# Minibinder substitutions against a VapC family toxin

The target is a VapC family toxin from a type II toxin-antitoxin system of Spirosomataceae, possibly a single domain of the protein. Its binding site spans strands, helices and loops, and mixes aromatic and aliphatic side chains with polar groups.

Target sequence: MNLFFDTSTLVKYYLSEIGSDSVEKLIIEPTHQIWLSELVKTEFYSALFRRLRTRELTDTQVQSAIAGFEISIQQFHIQPINSLVLRETELFLKTQGKNYPIRTLDALHFCTFQLLADTDWAFVTADTPFANFVSQLGYEVINPMVF

Starting minibinder, 94 residues: HYYAENLTVEEAIEIAEELIAELEEEIARLKRELAREEGRGNEEGAAEARYEIRNAEKNIALLRNFIRGARKRPGDPEAVRERFLKILALMGLV

This is the structural model for those sequences.
């Protein structure tokens, strides 16, 4: 099965928070292939330092997560952001932006998934409102925050 | 162009298999280049080779997923052609 992770999901692999056990199970399953947008290479650090500023993480926890990320990301499939991804994201926002307050970075992740996806693909996001929205559009969605 | 309009499911699979073989040869070359750059201590060259290897491996995964899908659902040649062109665009070839 091919699983596309957004940054909200990927960060949980390197931390001990709600949903981390579920994310770990998805990654260690030998029949799964994990796909990412290249956007994660920038968003990951932003997500960690936000948690440092809000005191959800210590300096030591942040540095440990960065070390793990920089090693393990090499084992995942990473799709570059190209003009096709950007055009699909523009179209998605034009057609769905009135129905849901879609953040641009979430749209970039989802539209990268939408372009890659075929039979046996799922989009994985820890943002429950966004997960529900894209599931209602007919896509296979996994939310590690459920249970 | 012309081949895309007349492409059969079997022809698309054959082209995808050929692209995989080319990417496998490219990975072999890049691994030799990586070993040379590491032996010279050229960390920029080594990092570039690793990136190119990983991107080639990702593209092989796309093509293998395409072949599996096309073999399971061959009955709509237009959908298979459209999917194949999308895969090529994701690989940066169109």
């Amino acid at each position: 099965m091919n699983l596309f992770f957004d940054t909200s999901t990927l960060v949980k692999y390197y931390l001990s928070e709600i949903g981390s056990d579920s994310v770990e199970k998805l990654i260690i399953e030998p029949t799964h292939q994990i796909w990412l947008s290249e956007l994660v290479k920038t968003e990951f650090y932003s997500a960690l330092f936000r948690r440092l500023r809000t005191r959800e993480l210590t300096d030591t926890q942040v540095q440990s997560a960065i070390a793990g990320f920089e090693i393990s990301i090499q084992q995942f499939h990473i799709q570059p952001i190209n003009s096709l991804v950007l055009r699909e994201t523009e179209l998605f926002l034009k057609t769905q932006g009135k129905n849901y307050p879609i953040r641009t970075l979430d749209a970039l992740h989802f539209c990268t998934f939408q372009l890659l996806a075929d039979t046996d693909w799922a989009f994985v996001t820890a943002d429950t409102p966004f997960a529900n929205f894209v599931s209602q559009l007919g896509y296979e969605v996994i939310n590690p925050m459920v249970f | 162009h012309y081949y895309a309009e007349n492409l059969t499911v079997e022809e698309a699979i054959e082209i995808a298999e050929e692209l995989i073989a080319e990417l496998e040869e490219e990975i072999a070359r890049l691994k030799r280049e990586l070993a040379r750059e590491e032996g010279r201590g050229n960390e920029e060259g080594a990092a570039e080779a690793r990136y190119e290897i990983r991107n080639a491996e990702k593209n092989i995964a796309l093509l293998r997923n395409f072949i599996r899908g096309a073999r399971k659902r061959p009955g709509d040649p237009e959908a298979v052609r459209e999917r194949f062109l999308k895969i090529l665009a994701l690989m940066g070839l169109v």

In the starting design, the binder's helix 2 lies across target Trp35 and His77, while helix 3 meets target Gln79, Leu84, Leu115 and Leu116. All structures and outcomes here come from computational prediction, not measurement. Each mutant is compared with the parent sequence, meaning the best design up to that point.

## L62W and L90Q

Together, L62W and L90Q have a strongly negative predicted effect. In the parent sequence, binder Leu62 rests against target Trp35 and Leu116, and binder Leu90 sits among target Gln79, Leu84, Leu115 and Leu116. The mutant cannot be placed reliably on the target. Extra bulk at 62 or a polar amide at 90 could each disrupt this largely hydrophobic packing.

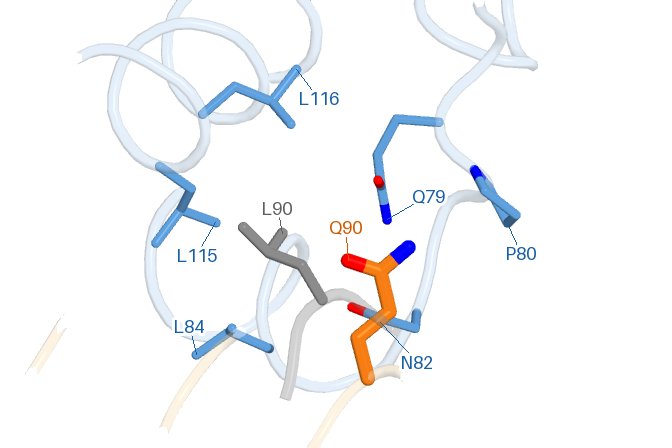
L90Q laid onto the parent's pose, with the old side chain gray, the new one orange, and target residues including Gln79, Leu84, Leu115 and Leu116 blue. Here and below, any dashes link polar atoms that lie close in one sampled model; the description keeps to bonds found in a majority of the models.

## R73Q and L90F

The mutant carrying R73Q and L90F is a much poorer predicted binder, with no dependable bound arrangement. Binder Arg73 originally touches and hydrogen-bonds to target Thr119, which a shorter glutamine may not reach. Phenylalanine keeps position 90 hydrophobic, but its rigid ring may fit badly among the target's leucines. Either substitution could be responsible.

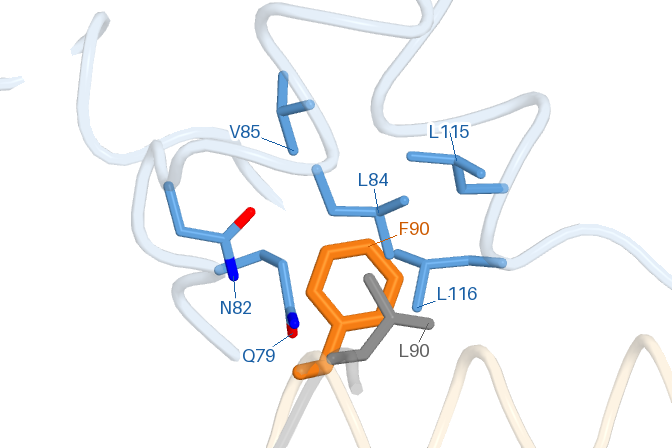
L90F with target Gln79, Leu84, Val85, Leu115 and Leu116.

## N65Y

For N65Y, on helix 2, the predicted effect is negative. Binder Asn65 hydrogen-bonds to target Asn2, whereas tyrosine only grazes that residue. The ring seems to give up a polar contact without finding useful packing. A hydrogen bond appears between binder Tyr51 and target Glu38, but evidently does not compensate.

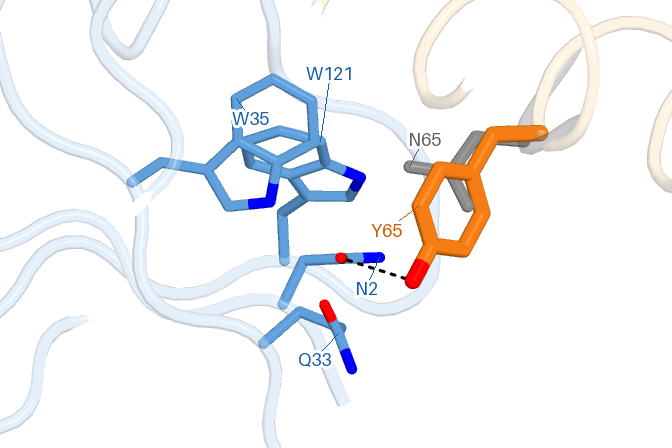
N65Y beside target Asn2, Gln33, Trp35 and Trp121.

## R54Q and K58Y

Combining R54Q and K58Y on helix 2 gives a poorer predicted binder. Binder Arg54 lies against target Gln74, while its glutamine replacement merely brushes target Lys41. Tyr58 keeps the lysine's contacts with target Trp35, His77 and Gln79 and spreads onto Ile78 and Pro80.

Other contacts form, including a salt bridge from binder Lys72 to target Asp120. However, binder Ala61 loses target Trp35, binder Leu62 loses target Leu116, and the backbone hydrogen bond from binder Leu90 to target Gln79 disappears. The gains may come at the expense of a close central fit.

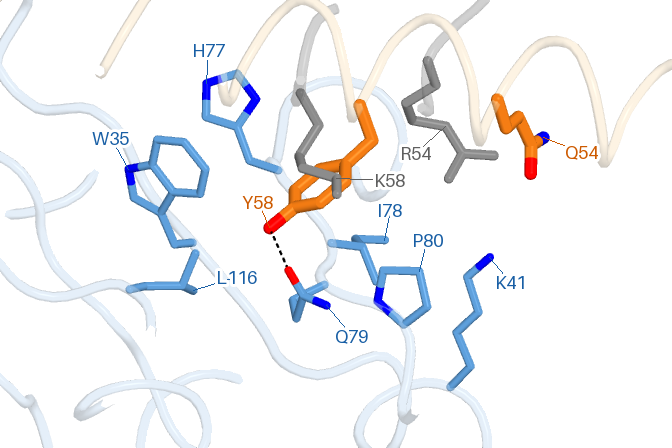
K58Y and R54Q with target Trp35, Lys41, His77 and Gln79.

## K86H

K86H alone has a large negative predicted effect. Binder Lys86, on helix 3, leans on target Leu115, and with histidine there the complex is no longer modelled with confidence. Lysine's long, flexible hydrocarbon stem probably offers the leucine a surface that a short polar ring cannot.

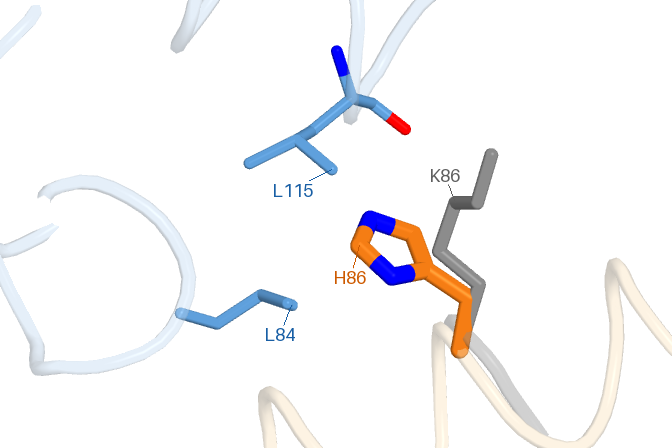
K86H overlaid on the parent's pose, near target Leu84 and Leu115.

## L90T

With L90T, the design is a far poorer predicted binder and has no reliable placement. Threonine is shorter, more polar and less favorable in a helix than leucine, so it likely fails to fill the space among target Leu84, Leu115 and Leu116. Changing binder Leu90 alone is thus enough to undo the modelled interface.

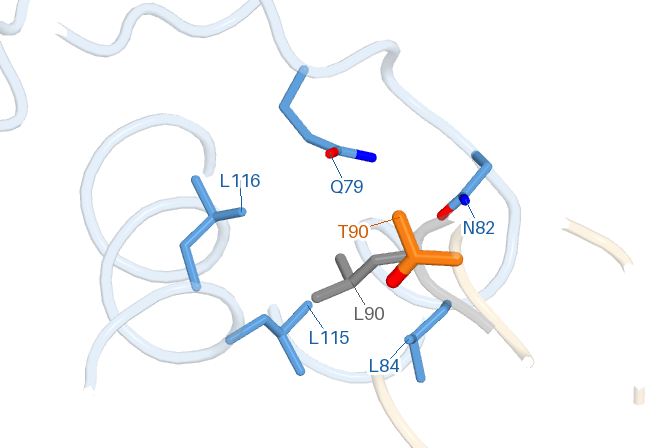
L90T overlaid on the parent's pose, among target Gln79, Leu84, Leu115 and Leu116.

## N65L and K86R

The predicted effect of N65L with K86R is positive. Binder position 65 trades its hydrogen bond to target Asn2 for packing against target Trp35 and Trp121, whose broad rings suit an aliphatic partner. Binder Arg86 still rests on target Leu115, consistent with a need for a long stem there.

Elsewhere, binder Tyr51 gains a hydrogen bond to target Glu38, and binder Arg73 a salt bridge with target Asp118. The tryptophan packing is a plausible cause, though neither substitution is tested alone. Both are carried forward in the parent sequence.

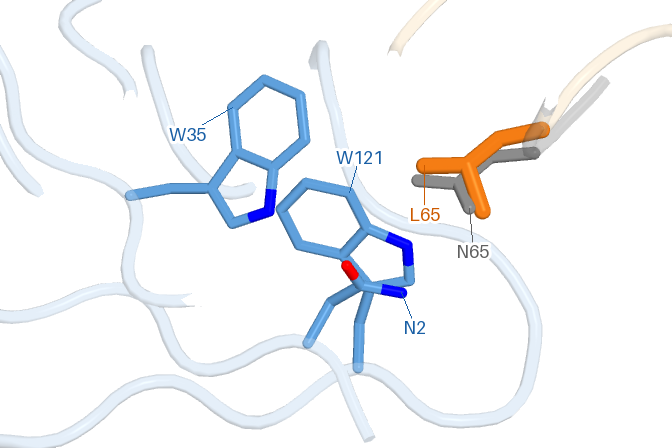
N65L with target Asn2, Trp35 and Trp121.

## R54L and L65V

R54L plus L65V leaves predicted binding about the same, and neither is kept. Binder Leu54 contacts target Gln74 as arginine does, suggesting that the charge is dispensable. The smaller Val65 loses target Trp35 but retains Trp121, which may be enough, unless the two substitutions offset each other.

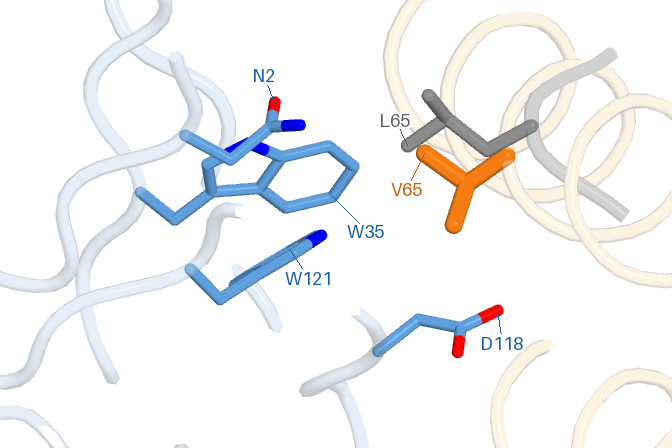
L65V with target Asn2, Trp35, Asp118 and Trp121.

## P74A

P74A yields a better predicted binder and joins the parent sequence. Neither proline nor alanine at this binder loop position holds a lasting contact with the target, so local contacts do not explain the gain. Binder Arg83 does recover a hydrogen bond to the backbone of target Leu115, also seen in the starting design. Removing proline's constraint may let helix 3 settle differently.

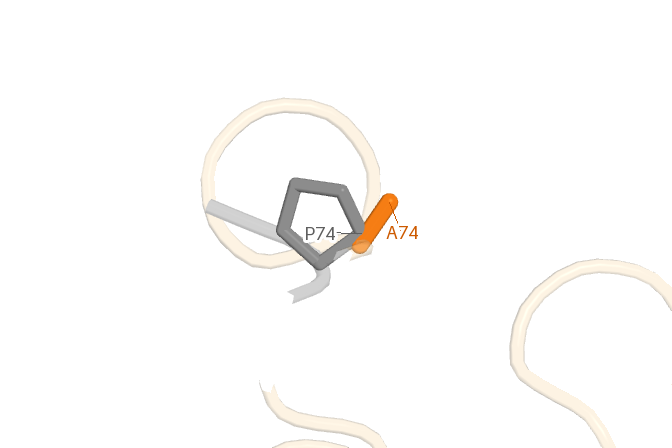
P74A, with no target residue close enough to draw.

## R54T and L90Y

Pairing R54T with L90Y has a strongly negative predicted effect, leaving the bound arrangement uncertain. Threonine may be too short to keep binder Arg54's packing and hydrogen bond with target Gln74. Tyrosine brings a large ring and a hydroxyl to the target's leucine patch. Earlier results cast suspicion on position 90, but this pair cannot settle the cause.

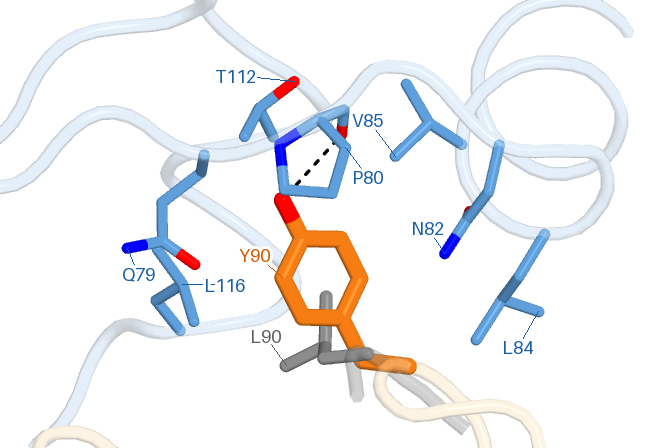
L90Y with target Gln79, Asn82, Leu84 and Leu116.

## E57Q and I87V

For E57Q with I87V, the predicted effect is roughly neutral, and the parent sequence stands. Binder position 57 only skims target His77 with either side chain, and position 87 makes no consistent target contact. Binder Arg54 comes near the similarly charged target Lys41 without an evident net cost.

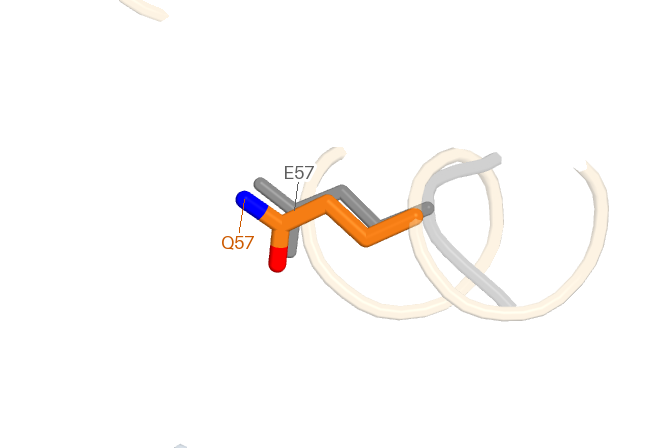
E57Q, with no target residue near enough to show.

## L62Y and R83Q

L62Y and R83Q together make a much poorer predicted binder that cannot be positioned with confidence. In the parent sequence, binder Arg83 hydrogen-bonds to the backbone of target Leu115, Leu116 and Ala117, where a helix ends. Exposed carbonyls at a helix end suit arginine's charge and reach, both of which glutamine lacks. Tyrosine at 62 may also crowd target Trp35 and Leu116.

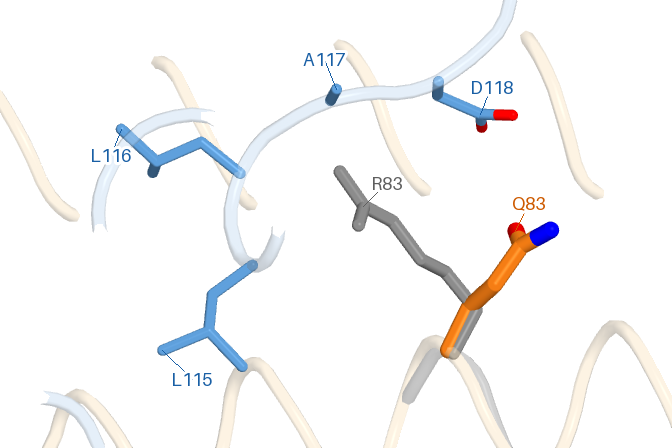
R83Q overlaid on the parent's pose, beside target Leu115, Leu116, Ala117 and Asp118.

## V94I

V94I makes little difference to predicted binding and is not retained. The binder's last residue has no persistent target contact as either valine or isoleucine. Binder Arg54 again approaches target Lys41.

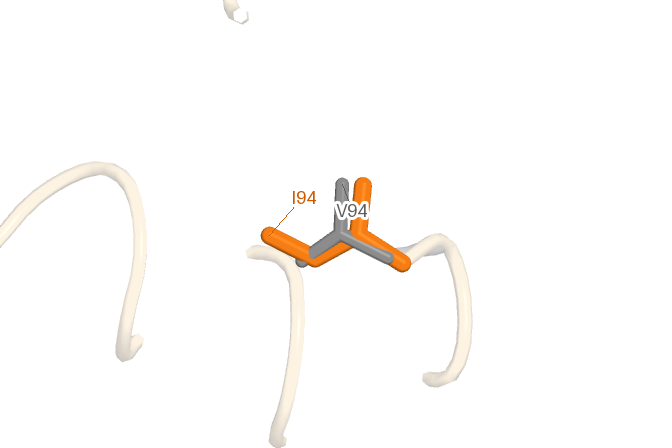
V94I, with no target residue within drawing range.

## L62F

On its own, L62F has a negative predicted effect. Phenylalanine still meets target Trp35 and Leu116, but neighboring binder Ala61 loses its contact with Trp35. Binder Arg83 gains packing with target Asp118, and binder Leu90 a backbone hydrogen bond to target Asn82. The larger ring may nudge helix 2 away from the tryptophan, outweighing those additions.

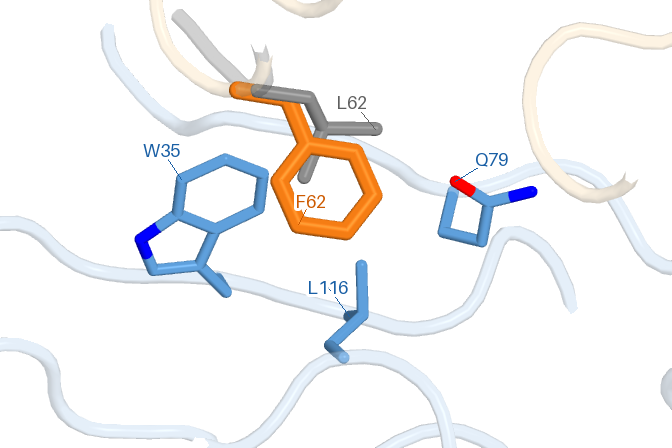
L62F with target Trp35, Gln79 and Leu116.

## E17Q

The E17Q mutant is about as good a predicted binder as the parent sequence, which stays in place. Position 17, on binder helix 1, does not steadily engage the target before or after. Binder Lys58 loses contact with target Ile78, and binder Ala61 with target His77, at no apparent cost.

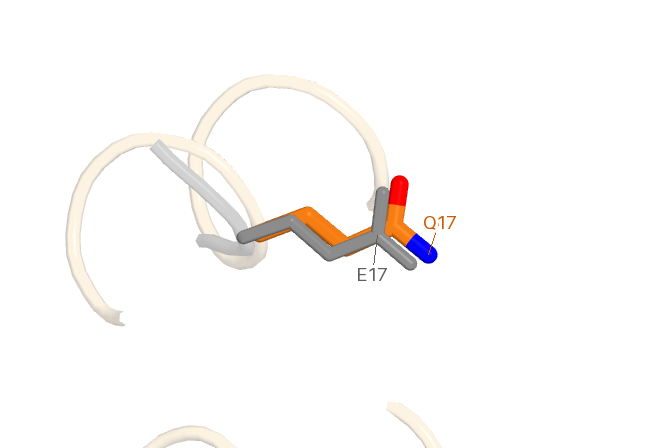
E17Q, with no target residue close enough to appear.

## The design with N65L, P74A and K86R

The best design overall carries N65L, P74A and K86R. It is a better predicted binder than the starting design, and its interface is modelled with confidence.

Final sequence: HYYAENLTVEEAIEIAEELIAELEEEIARLKRELAREEGRGNEEGAAEARYEIRNAEKNIALLRLFIRGARKRAGDPEAVRERFLRILALMGLV

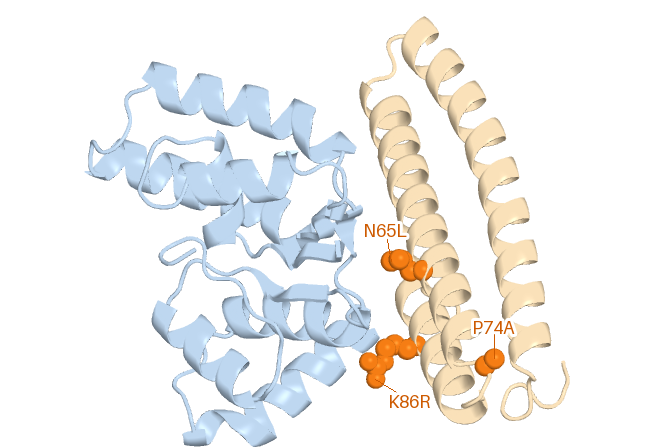
The whole final complex, with the target pale blue, the binder pale orange, and the N65L, P74A and K86R side chains as orange spheres.

## What this target wants from a binder

The predictions favor an aliphatic center: binder Leu90 among target Leu84, Leu115 and Leu116, and binder Leu62 against target Trp35 and Leu116. At binder position 65 they favor leucine, or possibly valine, reaching target Trp121.

Around this center, they favor long, basic side chains. Lysine or arginine at 86 covers target Leu115. Binder Lys58 lies across target Trp35 and His77, binder Arg73 meets target Asp118 and Thr119, and binder Arg83 bonds to the target backbone from Leu115 to Ala117, although these three are varied only alongside other substitutions. In the binder's loop, alanine is preferred to proline at 74.

The predictions argue against histidine at 86, threonine at 90, phenylalanine at 62 and tyrosine at 65. More broadly, every mutant that replaces Leu90 or puts an aromatic ring into the interface is a poorer predicted binder, so close fit appears to matter more than added bulk.